Student: The target is the response regulatory domain-containing protein from an Omnitrophica bacterium, and the binder is a nanobody. Both chains are numbered sequentially from their first residue.
Target sequence: MPYIILLMEDDDVLRRYLAKLLRGDGFEVIEAPTIKTAVESVQEQKIDIVVADLKMPDDTAIGFMNKISDLRLHIPVIIMTAYGDWETYLEALDLGVCAYLNKPIEYSDLKEKIKIGLLKNKH
Starting nanobody, our first template: QVQLQESGGGLVQAGGSLRVSCAASGRISDNYIVAWFRQAPGKEREFLAAMYREVVLQYGDSVRGRFTISRDYAKNSVDLQLDGLRPEDTAVYYCAALDTDGTHYSFESFDYWGQGTQVTVSS

The predicted pose of the binder on its target:
Amino acid sequence: MPYIILLMEDDDVLRRYLAKLLRGDGFEVIEAPTIKTAVESVQEQKIDIVVADLKMPDDTAIGFMNKISDLRLHIPVIIMTAYGDWETYLEALDLGVCAYLNKPIEYSDLKEKIKIGLLKNKH
Amino acid sequence: QVQLQESGGGLVQAGGSLRVSCAASGRISDNYIVAWFRQAPGKEREFLAAMYREVVLQYGDSVRGRFTISRDYAKNSVDLQLDGLRPEDTAVYYCAALDTDGTHYSFESFDYWGQGTQVTVSS
Repeated sequence: MPYIILLMEDDDVLRRYLAKLLRGDGFEVIEAPTIKTAVESVQEQKIDIVVADLKMPDDTAIGFMNKISDLRLHIPVIIMTAYGDWETYLEALDLGVCAYLNKPIEYSDLKEKIKIGLLKNKH
Repeated sequence: QVQLQESGGGLVQAGGSLRVSCAASGRISDNYIVAWFRQAPGKEREFLAAMYREVVLQYGDSVRGRFTISRDYAKNSVDLQLDGLRPEDTAVYYCAALDTDGTHYSFESFDYWGQGTQVTVSS
């Protein structure tokens, strides 16, 4: 069974491109253009790892992590951001983020972080 | 109607560096994926790197760690920094652009191509 990635990205072109690359590497990808859609997805099916842009149209990836924690879901989350700051980074660490990546993000680095996150979750 | 022009090619010694630039005759909009390719005589055209807005989408396996794609908004260009050059990097370097502003486009086929710039690496 392939691992299932929830990809939270509001930019349609970037989301489609990343999904294409991830699917080509053997992952199943659930695409979510909003936090609302992402929260619905984690409740509808098992998600193995989340890749999320920090800023989304309706909330942040931090807000998403708080929502899934309230639902008692323990899913590794990788955050991508163009505008990281120390306060947001520290908040993500306190919530147990799997990785925090500054844009521009090269796909092979993202793929490596996903593999690491999936291995940690198995243990 | 986008016309692409590469510049910055030339002759360089092995181990050296060059910067090739892709400029547009019109404005390269934020809705274009810009990519670099190369083709040596008798070989298939090889993908090197692609960029969308501020995001590096992908590097080709043969050039990862040596080549860097970047966007220069002041010059309206997408550049490829070529470091650690080897004789096998000798090729014509092409930039290409994919218009993502439509409802149907394919990441497998680019809409616009430049004429190419020659890079020659001497031993």
Nothing here has been tested at the bench: the structures and every effect on binding are computed predictions. First mutation: glutamine 58 to arginine. Gln58 is in CDR2 and hydrogen-bonds to Tyr17 on a target helix. Up, down or flat: predicted binding after this change?

Tutor: Down, and by a lot. The model no longer finds a binding pose it trusts, so there are no new contacts to read. Arginine is longer than glutamine and carries a positive charge, which probably suits this spot beside target Tyr17 poorly. The template stays as it was.

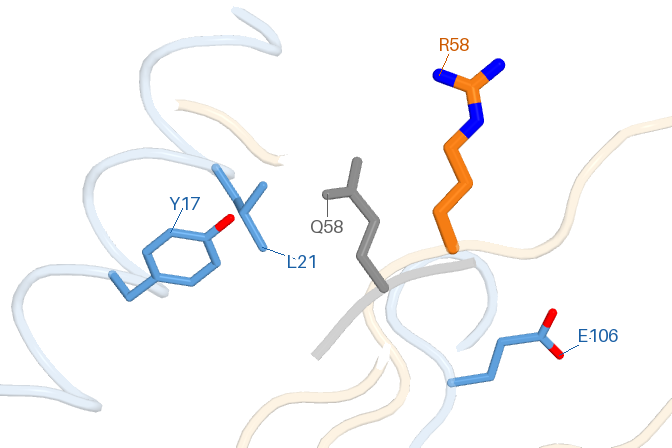
Binder residue 58 in the glutamine 58 to arginine mutant, with the old side chain in gray, the new one in orange and target Tyr17, Leu21 and Glu106 in blue. These views use one predicted model apiece and draw its polar contacts as dashes; the description keeps to bonds found in a majority of the models.

Student: Next door, Leu57 in CDR2 packs against target Tyr17. Is leucine 57 to threonine something I'd regret ordering, going by predicted binding?

Tutor: No, it is predicted to improve binding, so this mutant becomes the template. Thr57 pairs backbone to backbone with target Ile105 and Tyr107. Nearby, binder Val55 gains a backbone hydrogen bond to Ile105, and Val56 now packs on target Leu14 and Tyr17. The cost is binder Ile33's contact with target Val13. My inference is that the better-paired strand outweighs the greasy contact leucine had.

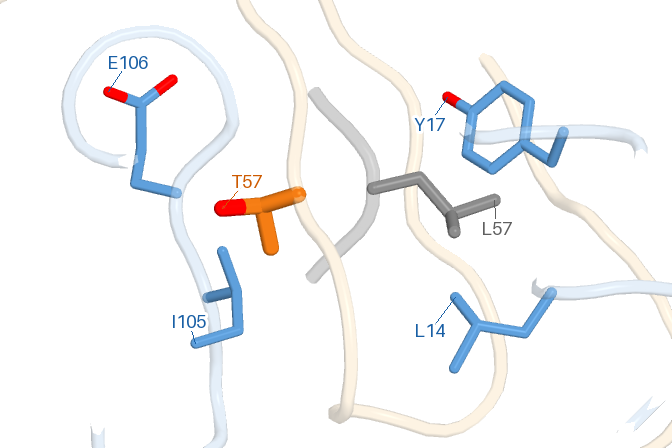
Leucine 57 to threonine in the binder, shown with target Leu14, Tyr17, Ile105 and Glu106.

Student: Now Tyr52, also in CDR2. It hydrogen-bonds to target Asp11 and lies against Asp11, Val13, Leu14 and Tyr17. Does tyrosine 52 to serine compromise predicted binding relative to the template?

Tutor: Yes, severely. No dependable pose comes out of the modelling. Serine is small and polar, so it probably cannot replace the broad contact tyrosine makes with the nonpolar residues Val13 and Leu14. We keep the template with Tyr52 and Thr57.

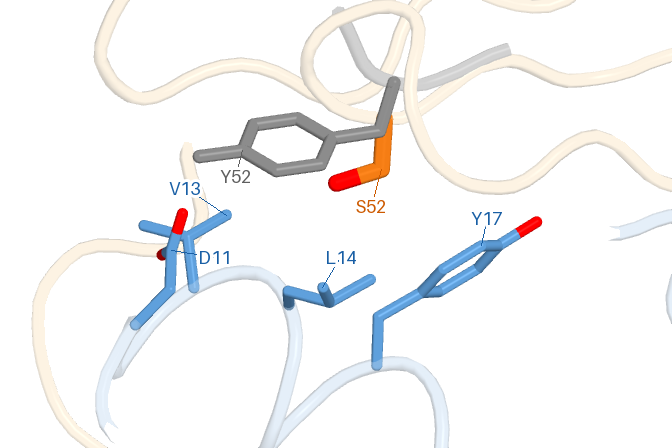
Tyrosine 52 to serine in the binder, shown with target Asp11, Val13, Leu14 and Tyr17.

Student: Over to CDR3, where Thr100 packs on target Val13. Up, down or flat: predicted binding after threonine 100 to serine?

Tutor: Down, though not drastically. Ser100 still rests on Val13, but elsewhere binder Tyr105 loses its hydrogen bond to target Arg16. Serine is threonine without a methyl group, so a slightly poorer fit against Val13 is plausible. The template is unchanged.

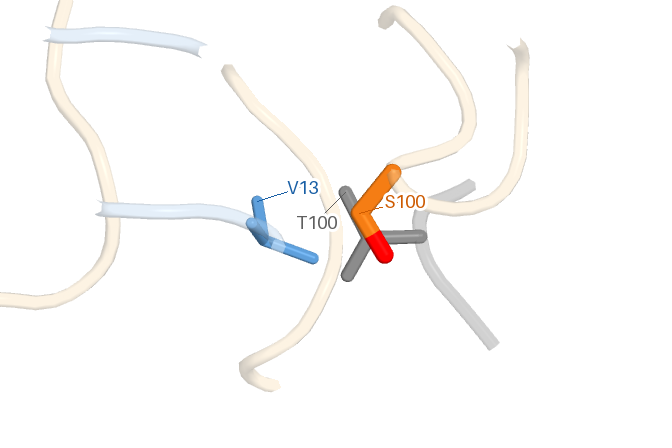
Threonine 100 to serine in the binder, shown with target Val13.

Student: Back to Thr57, whose listed contacts are all backbone pairing with target Ile105 and Tyr107. Would I regret ordering threonine 57 to isoleucine, on predicted binding?

Tutor: Probably; predicted binding gets far worse, and the model cannot settle on a pose. Isoleucine has a similar shape but no hydroxyl, which hints that a polar side chain suits this position. The contacts don't show what the hydroxyl does, so hold that loosely. Thr57 stays in the template.

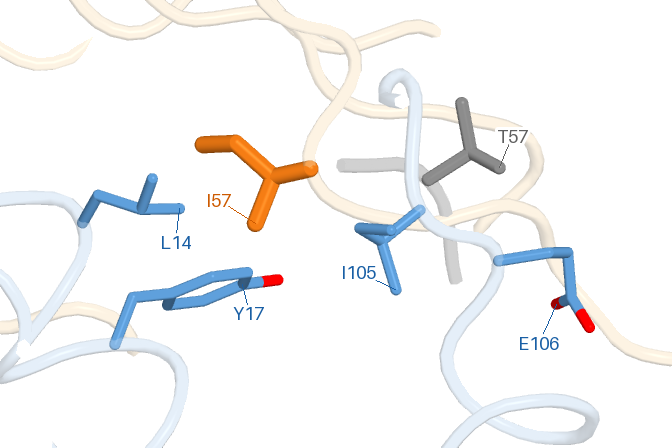
Threonine 57 to isoleucine in the binder, shown with target Leu14, Tyr17, Ile105 and Glu106.

Student: Phe107 in CDR3 covers target Arg16, Tyr17 and Lys20, all on one helix. Does phenylalanine 107 to serine compromise predicted binding against the template?

Tutor: Yes, it compromises it badly, and the complex loses its confident placement. A large aromatic ring has been swapped for a small polar group, so the likely loss is the contact surface over that helix. The template keeps Phe107.

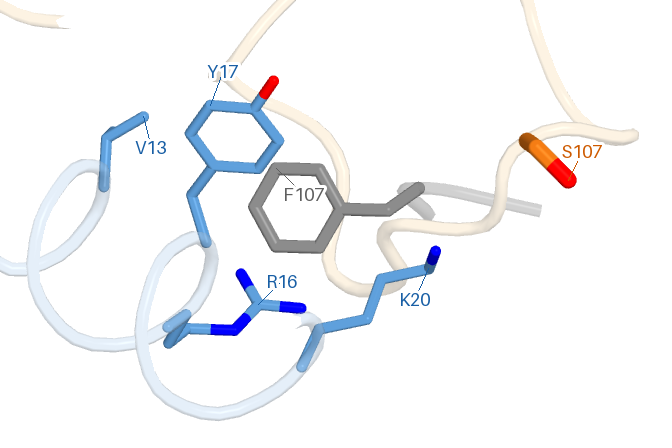
Phenylalanine 107 to serine in the binder, laid onto the earlier design's pose, with target Val13, Arg16, Tyr17 and Lys20.

Student: Arg53 in CDR2 forms a salt bridge with target Asp11, which sits in a loop. Up, down or flat: predicted binding after arginine 53 to histidine?

Tutor: Down, by a wide margin, again with no pose to rely on. Histidine is shorter and mostly uncharged at neutral pH, so it is a weak substitute for arginine opposite an acidic residue. That mutant is dropped and the template stands.

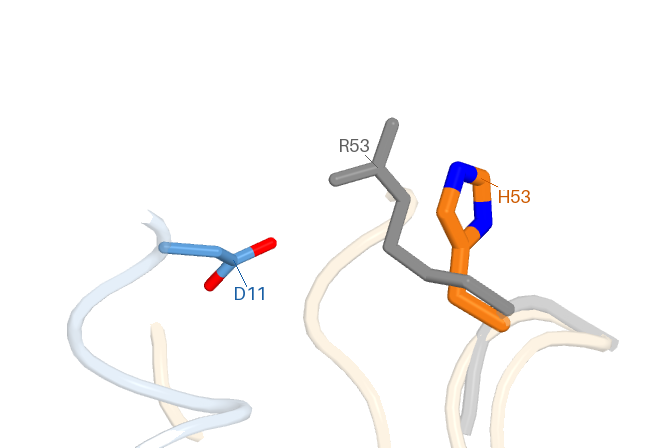
Arginine 53 to histidine in the binder, shown with target Asp11.

Student: Tyr52 again, with its hydrogen bond to target Asp11 and its packing on Asp11, Val13, Leu14 and Tyr17. Is tyrosine 52 to isoleucine a mutation I'd regret, binding-wise?

Tutor: No, it is predicted to improve binding greatly, and it becomes the new template. Ile52 packs on target Leu14 and Tyr17 and gives up the contacts with Asp11 and Val13. Binder Arg53 now packs on both of those, while Val56 loses its touch on Tyr17. A compact nonpolar side chain probably suits Leu14 well and leaves Asp11 to Arg53. Serine's failure here fits the same idea, since it offers little nonpolar surface.

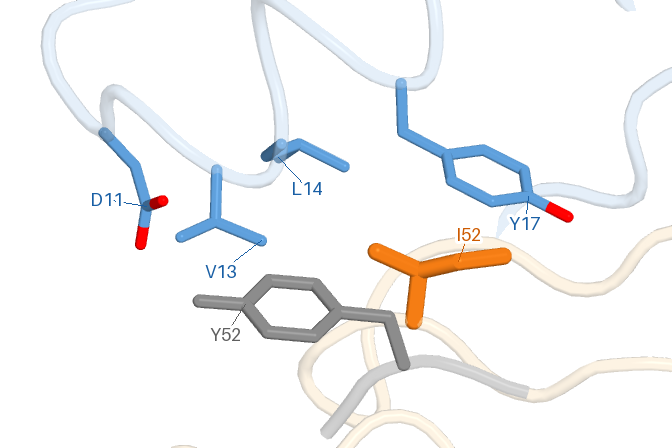
Tyrosine 52 to isoleucine in the binder, shown with target Asp11, Val13, Leu14 and Tyr17.

Student: Then Phe107 once more, packed on target Arg16, Tyr17 and Lys20. Does phenylalanine 107 to isoleucine compromise predicted binding relative to the new template?

Tutor: Yes, it weakens it, but less than serine did. Ile107 still packs on Arg16 and Tyr17, and its backbone hydrogen-bonds to Lys20. Isoleucine is nonpolar but smaller and not aromatic, so it probably covers the helix less fully. The template keeps phenylalanine.

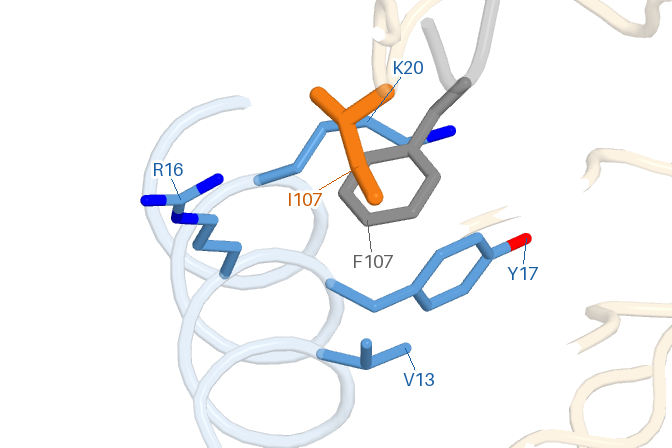
Phenylalanine 107 to isoleucine in the binder, shown with target Val13, Arg16, Tyr17 and Lys20.

Student: Thr100 packs on target Val13, and serine has been tried there. Up, down or flat: predicted binding after threonine 100 to isoleucine?

Tutor: Down. Ile100 keeps the contact with Val13, so the contacts alone don't explain the drop. Serine is smaller than threonine and isoleucine is larger and fully nonpolar; perhaps threonine's size and polarity are simply a good match. The template holds.

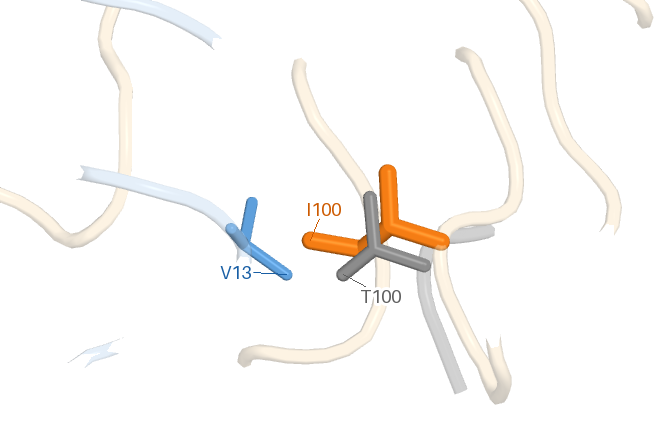
Threonine 100 to isoleucine in the binder, shown with target Val13.

Student: Tyr59, near the end of CDR2, packs on target Glu106 in a loop. An arginine could pair with that acid. Would I regret ordering tyrosine 59 to arginine, judging by predicted binding?

Tutor: Probably; predicted binding falls sharply. Arg59 does form the salt bridge with Glu106, packs on it, and adds a hydrogen bond from its own backbone. Meanwhile binder Arg64 loses its packing on target Ser108. The contacts don't fully account for so large a drop, though losing the aromatic ring may matter. Tyr59 remains in the template.

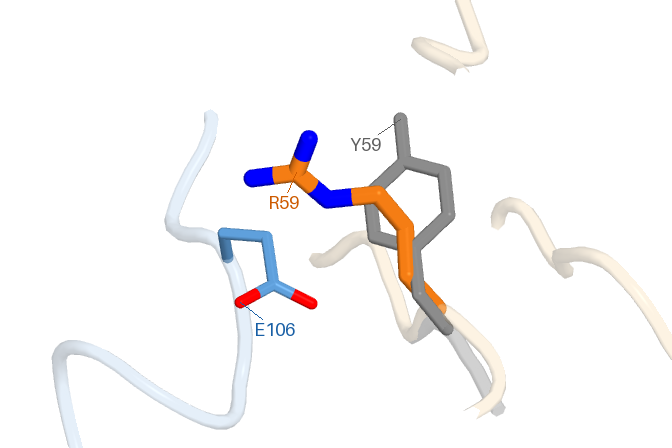
Tyrosine 59 to arginine in the binder, shown with target Glu106.

Student: In the current template, Arg53 bridges to target Asp11 and packs on Asp11 and Val13. Does arginine 53 to leucine compromise predicted binding?

Tutor: Yes, heavily, and the modelled pose is no longer trustworthy. Leucine could in principle sit against Val13, but it has no charge to offer Asp11, which is the likely problem. The template keeps its arginine.

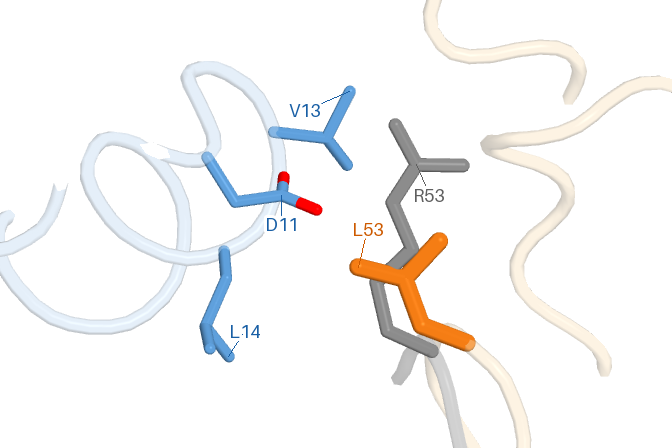
Arginine 53 to leucine in the binder, laid onto the earlier design's pose, with target Asp11, Val13 and Leu14.

Student: Glu108 in CDR3 is close to target Lys20 but makes very little contact with it. Up, down or flat: predicted binding after glutamic acid 108 to aspartic acid?

Tutor: Flat. Asp108 forms a salt bridge with Lys20, yet the prediction hardly moves. Both side chains carry a negative charge, so the exchange is mild, and this extra pairing seems to add little. With no gain, the mutation isn't carried forward.

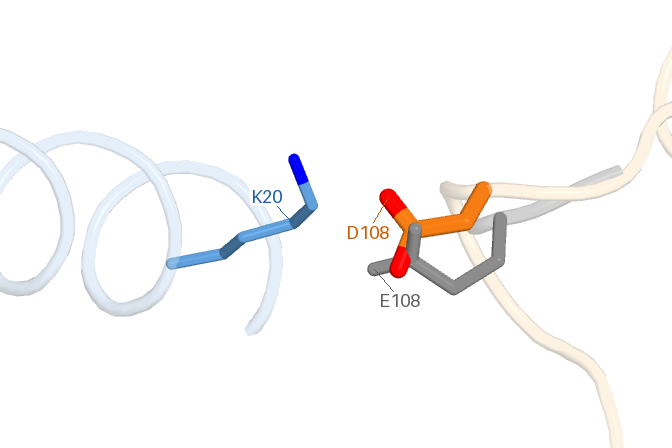
Glutamic acid 108 to aspartic acid in the binder, shown with target Lys20.

Student: Methionine is long and flexible, rather like arginine without the charge. With Arg53 bridging to target Asp11 and packing on Asp11 and Val13, is arginine 53 to methionine one I'd regret?

Tutor: Probably; predicted binding is far worse, and the model offers no pose with confidence. Keeping much of the length doesn't rescue the position, which again points to the positive charge facing Asp11. The template is the same as before.

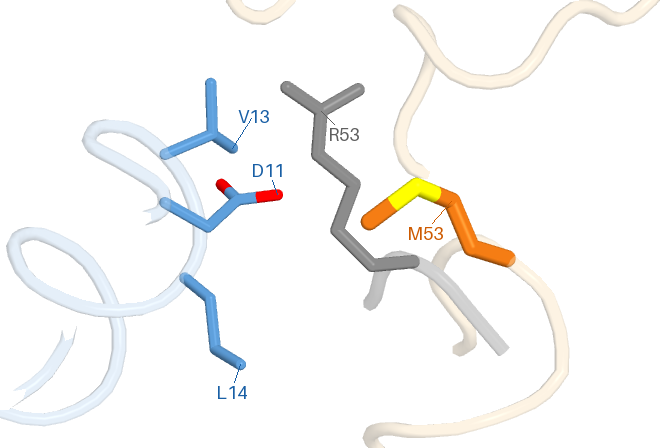
Arginine 53 to methionine in the binder, laid onto the earlier design's pose, with target Asp11, Val13 and Leu14.

Student: And a small polar residue in the same place? Does arginine 53 to serine compromise predicted binding, given those contacts with target Asp11 and Val13?

Tutor: Yes, by a large amount, and once more the pose is lost. Serine is polar but neutral and short, so it likely replaces neither the salt bridge nor the packing. Arg53 stays.

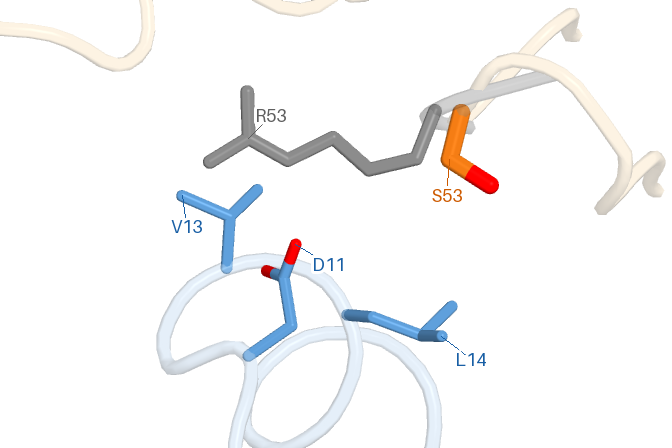
Arginine 53 to serine in the binder, laid onto the earlier design's pose, with target Asp11, Val13 and Leu14.

Student: Val56 in CDR2 packs on target Leu14 and Leu18, both helical. Up, down or flat: predicted binding after valine 56 to leucine?

Tutor: Up, so this mutant is the new template. Leu56 keeps the contact with Leu14, gives up Leu18, and reaches target Ile105 and Tyr107. The longer nonpolar side chain probably fills more of the greasy surface between the helix and the loop.

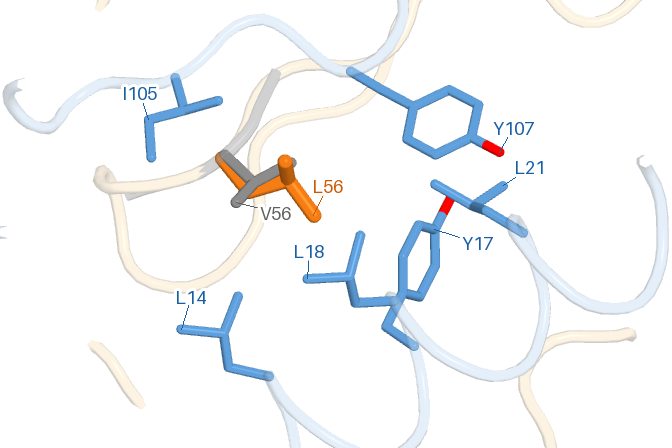
Valine 56 to leucine in the binder, shown with target Leu14, Tyr17, Leu18, Leu21, Ile105 and Tyr107.

Student: Now that Leu56 packs on target Leu14, Ile105 and Tyr107, would I regret ordering leucine 56 to histidine, on predicted binding?

Tutor: Probably; it is predicted to be much worse, with no reliable pose. Histidine is polar, and these neighbors are largely nonpolar, so the mismatch is a reasonable explanation. Leu56 stays in the template.

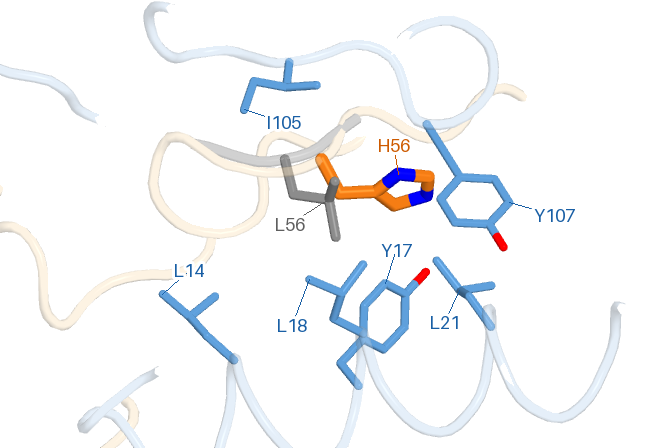
Leucine 56 to histidine in the binder, shown with target Leu14, Tyr17, Leu18, Leu21, Ile105 and Tyr107.

Student: Phe107 still packs on target Arg16, Tyr17 and Lys20. Does phenylalanine 107 to proline compromise predicted binding relative to the template?

Tutor: Yes, strongly. Pro107 keeps contact with Tyr17 and Lys20 but loses Arg16. Binder Arg53 picks up packing on target Leu14, and Leu56 on Tyr17, yet neither compensates. Proline is smaller, not aromatic and rigid, so it probably covers the helix poorly. The template is kept.

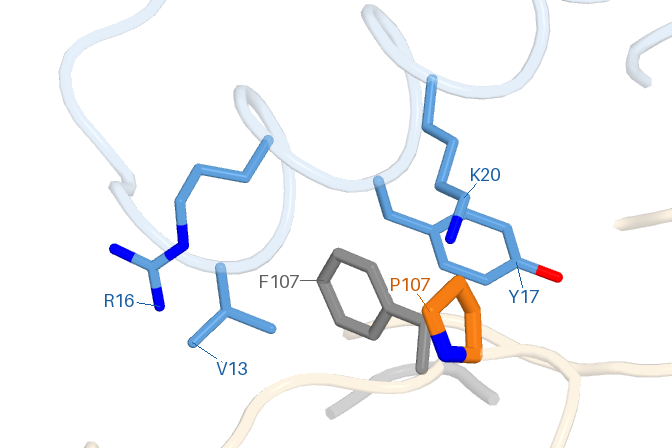
Phenylalanine 107 to proline in the binder, shown with target Val13, Arg16, Tyr17 and Lys20.

Student: So which design finishes on top?

Tutor: The template carrying isoleucine 52, leucine 56 and threonine 57, predicted to bind far better than the starting nanobody.
Final nanobody: QVQLQESGGGLVQAGGSLRVSCAASGRISDNYIVAWFRQAPGKEREFLAAMIREVLTQYGDSVRGRFTISRDYAKNSVDLQLDGLRPEDTAVYYCAALDTDGTHYSFESFDYWGQGTQVTVSS

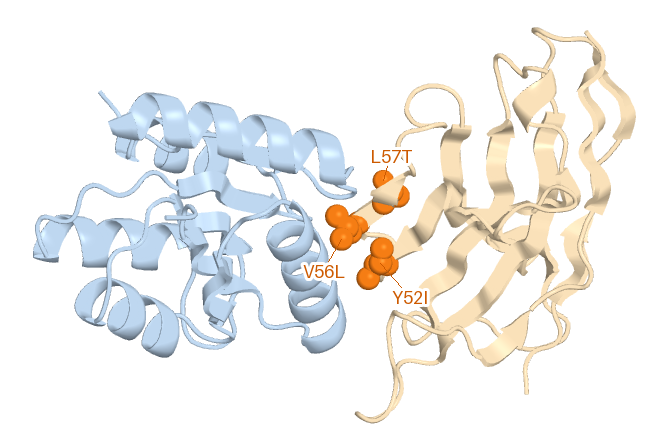
The whole final complex, with the target in pale blue, the binder in pale orange, and the side chains that differ from the start as orange spheres.

Student: What does this target want from a binder, then?

Tutor: The predictions favor a CDR2 that joins nonpolar packing to one well-placed charge. At 52, a compact nonpolar side chain such as isoleucine suits target Leu14 and Tyr17; tyrosine is workable, serine is not. At 56, leucine beats valine against Leu14, Ile105 and Tyr107, and histidine fails. At 53, keep arginine for target Asp11: histidine, leucine, methionine and serine all lose the pose.

Student: And the rest of CDR2?

Tutor: At 57, threonine is favored over leucine and isoleucine while the backbone pairs with Ile105 and Tyr107, though the side chain's own role is unclear. Keep glutamine at 58, by Tyr17, and tyrosine at 59, by Glu106. Arginine fails at both, even though at 59 it forms a salt bridge, so an added charge pair is no guarantee.

Student: And CDR3?

Tutor: At 107, the predictions favor a large aromatic, phenylalanine, over the helix at Arg16, Tyr17 and Lys20. Isoleucine is weaker, and serine and proline are far worse. At 100, keep threonine on Val13, since both smaller serine and bulkier isoleucine lose ground. At 108, either acid appears to serve near Lys20. Above all, avoid small or polar replacements where the binder covers nonpolar surface, and avoid removing the positive charge that faces Asp11.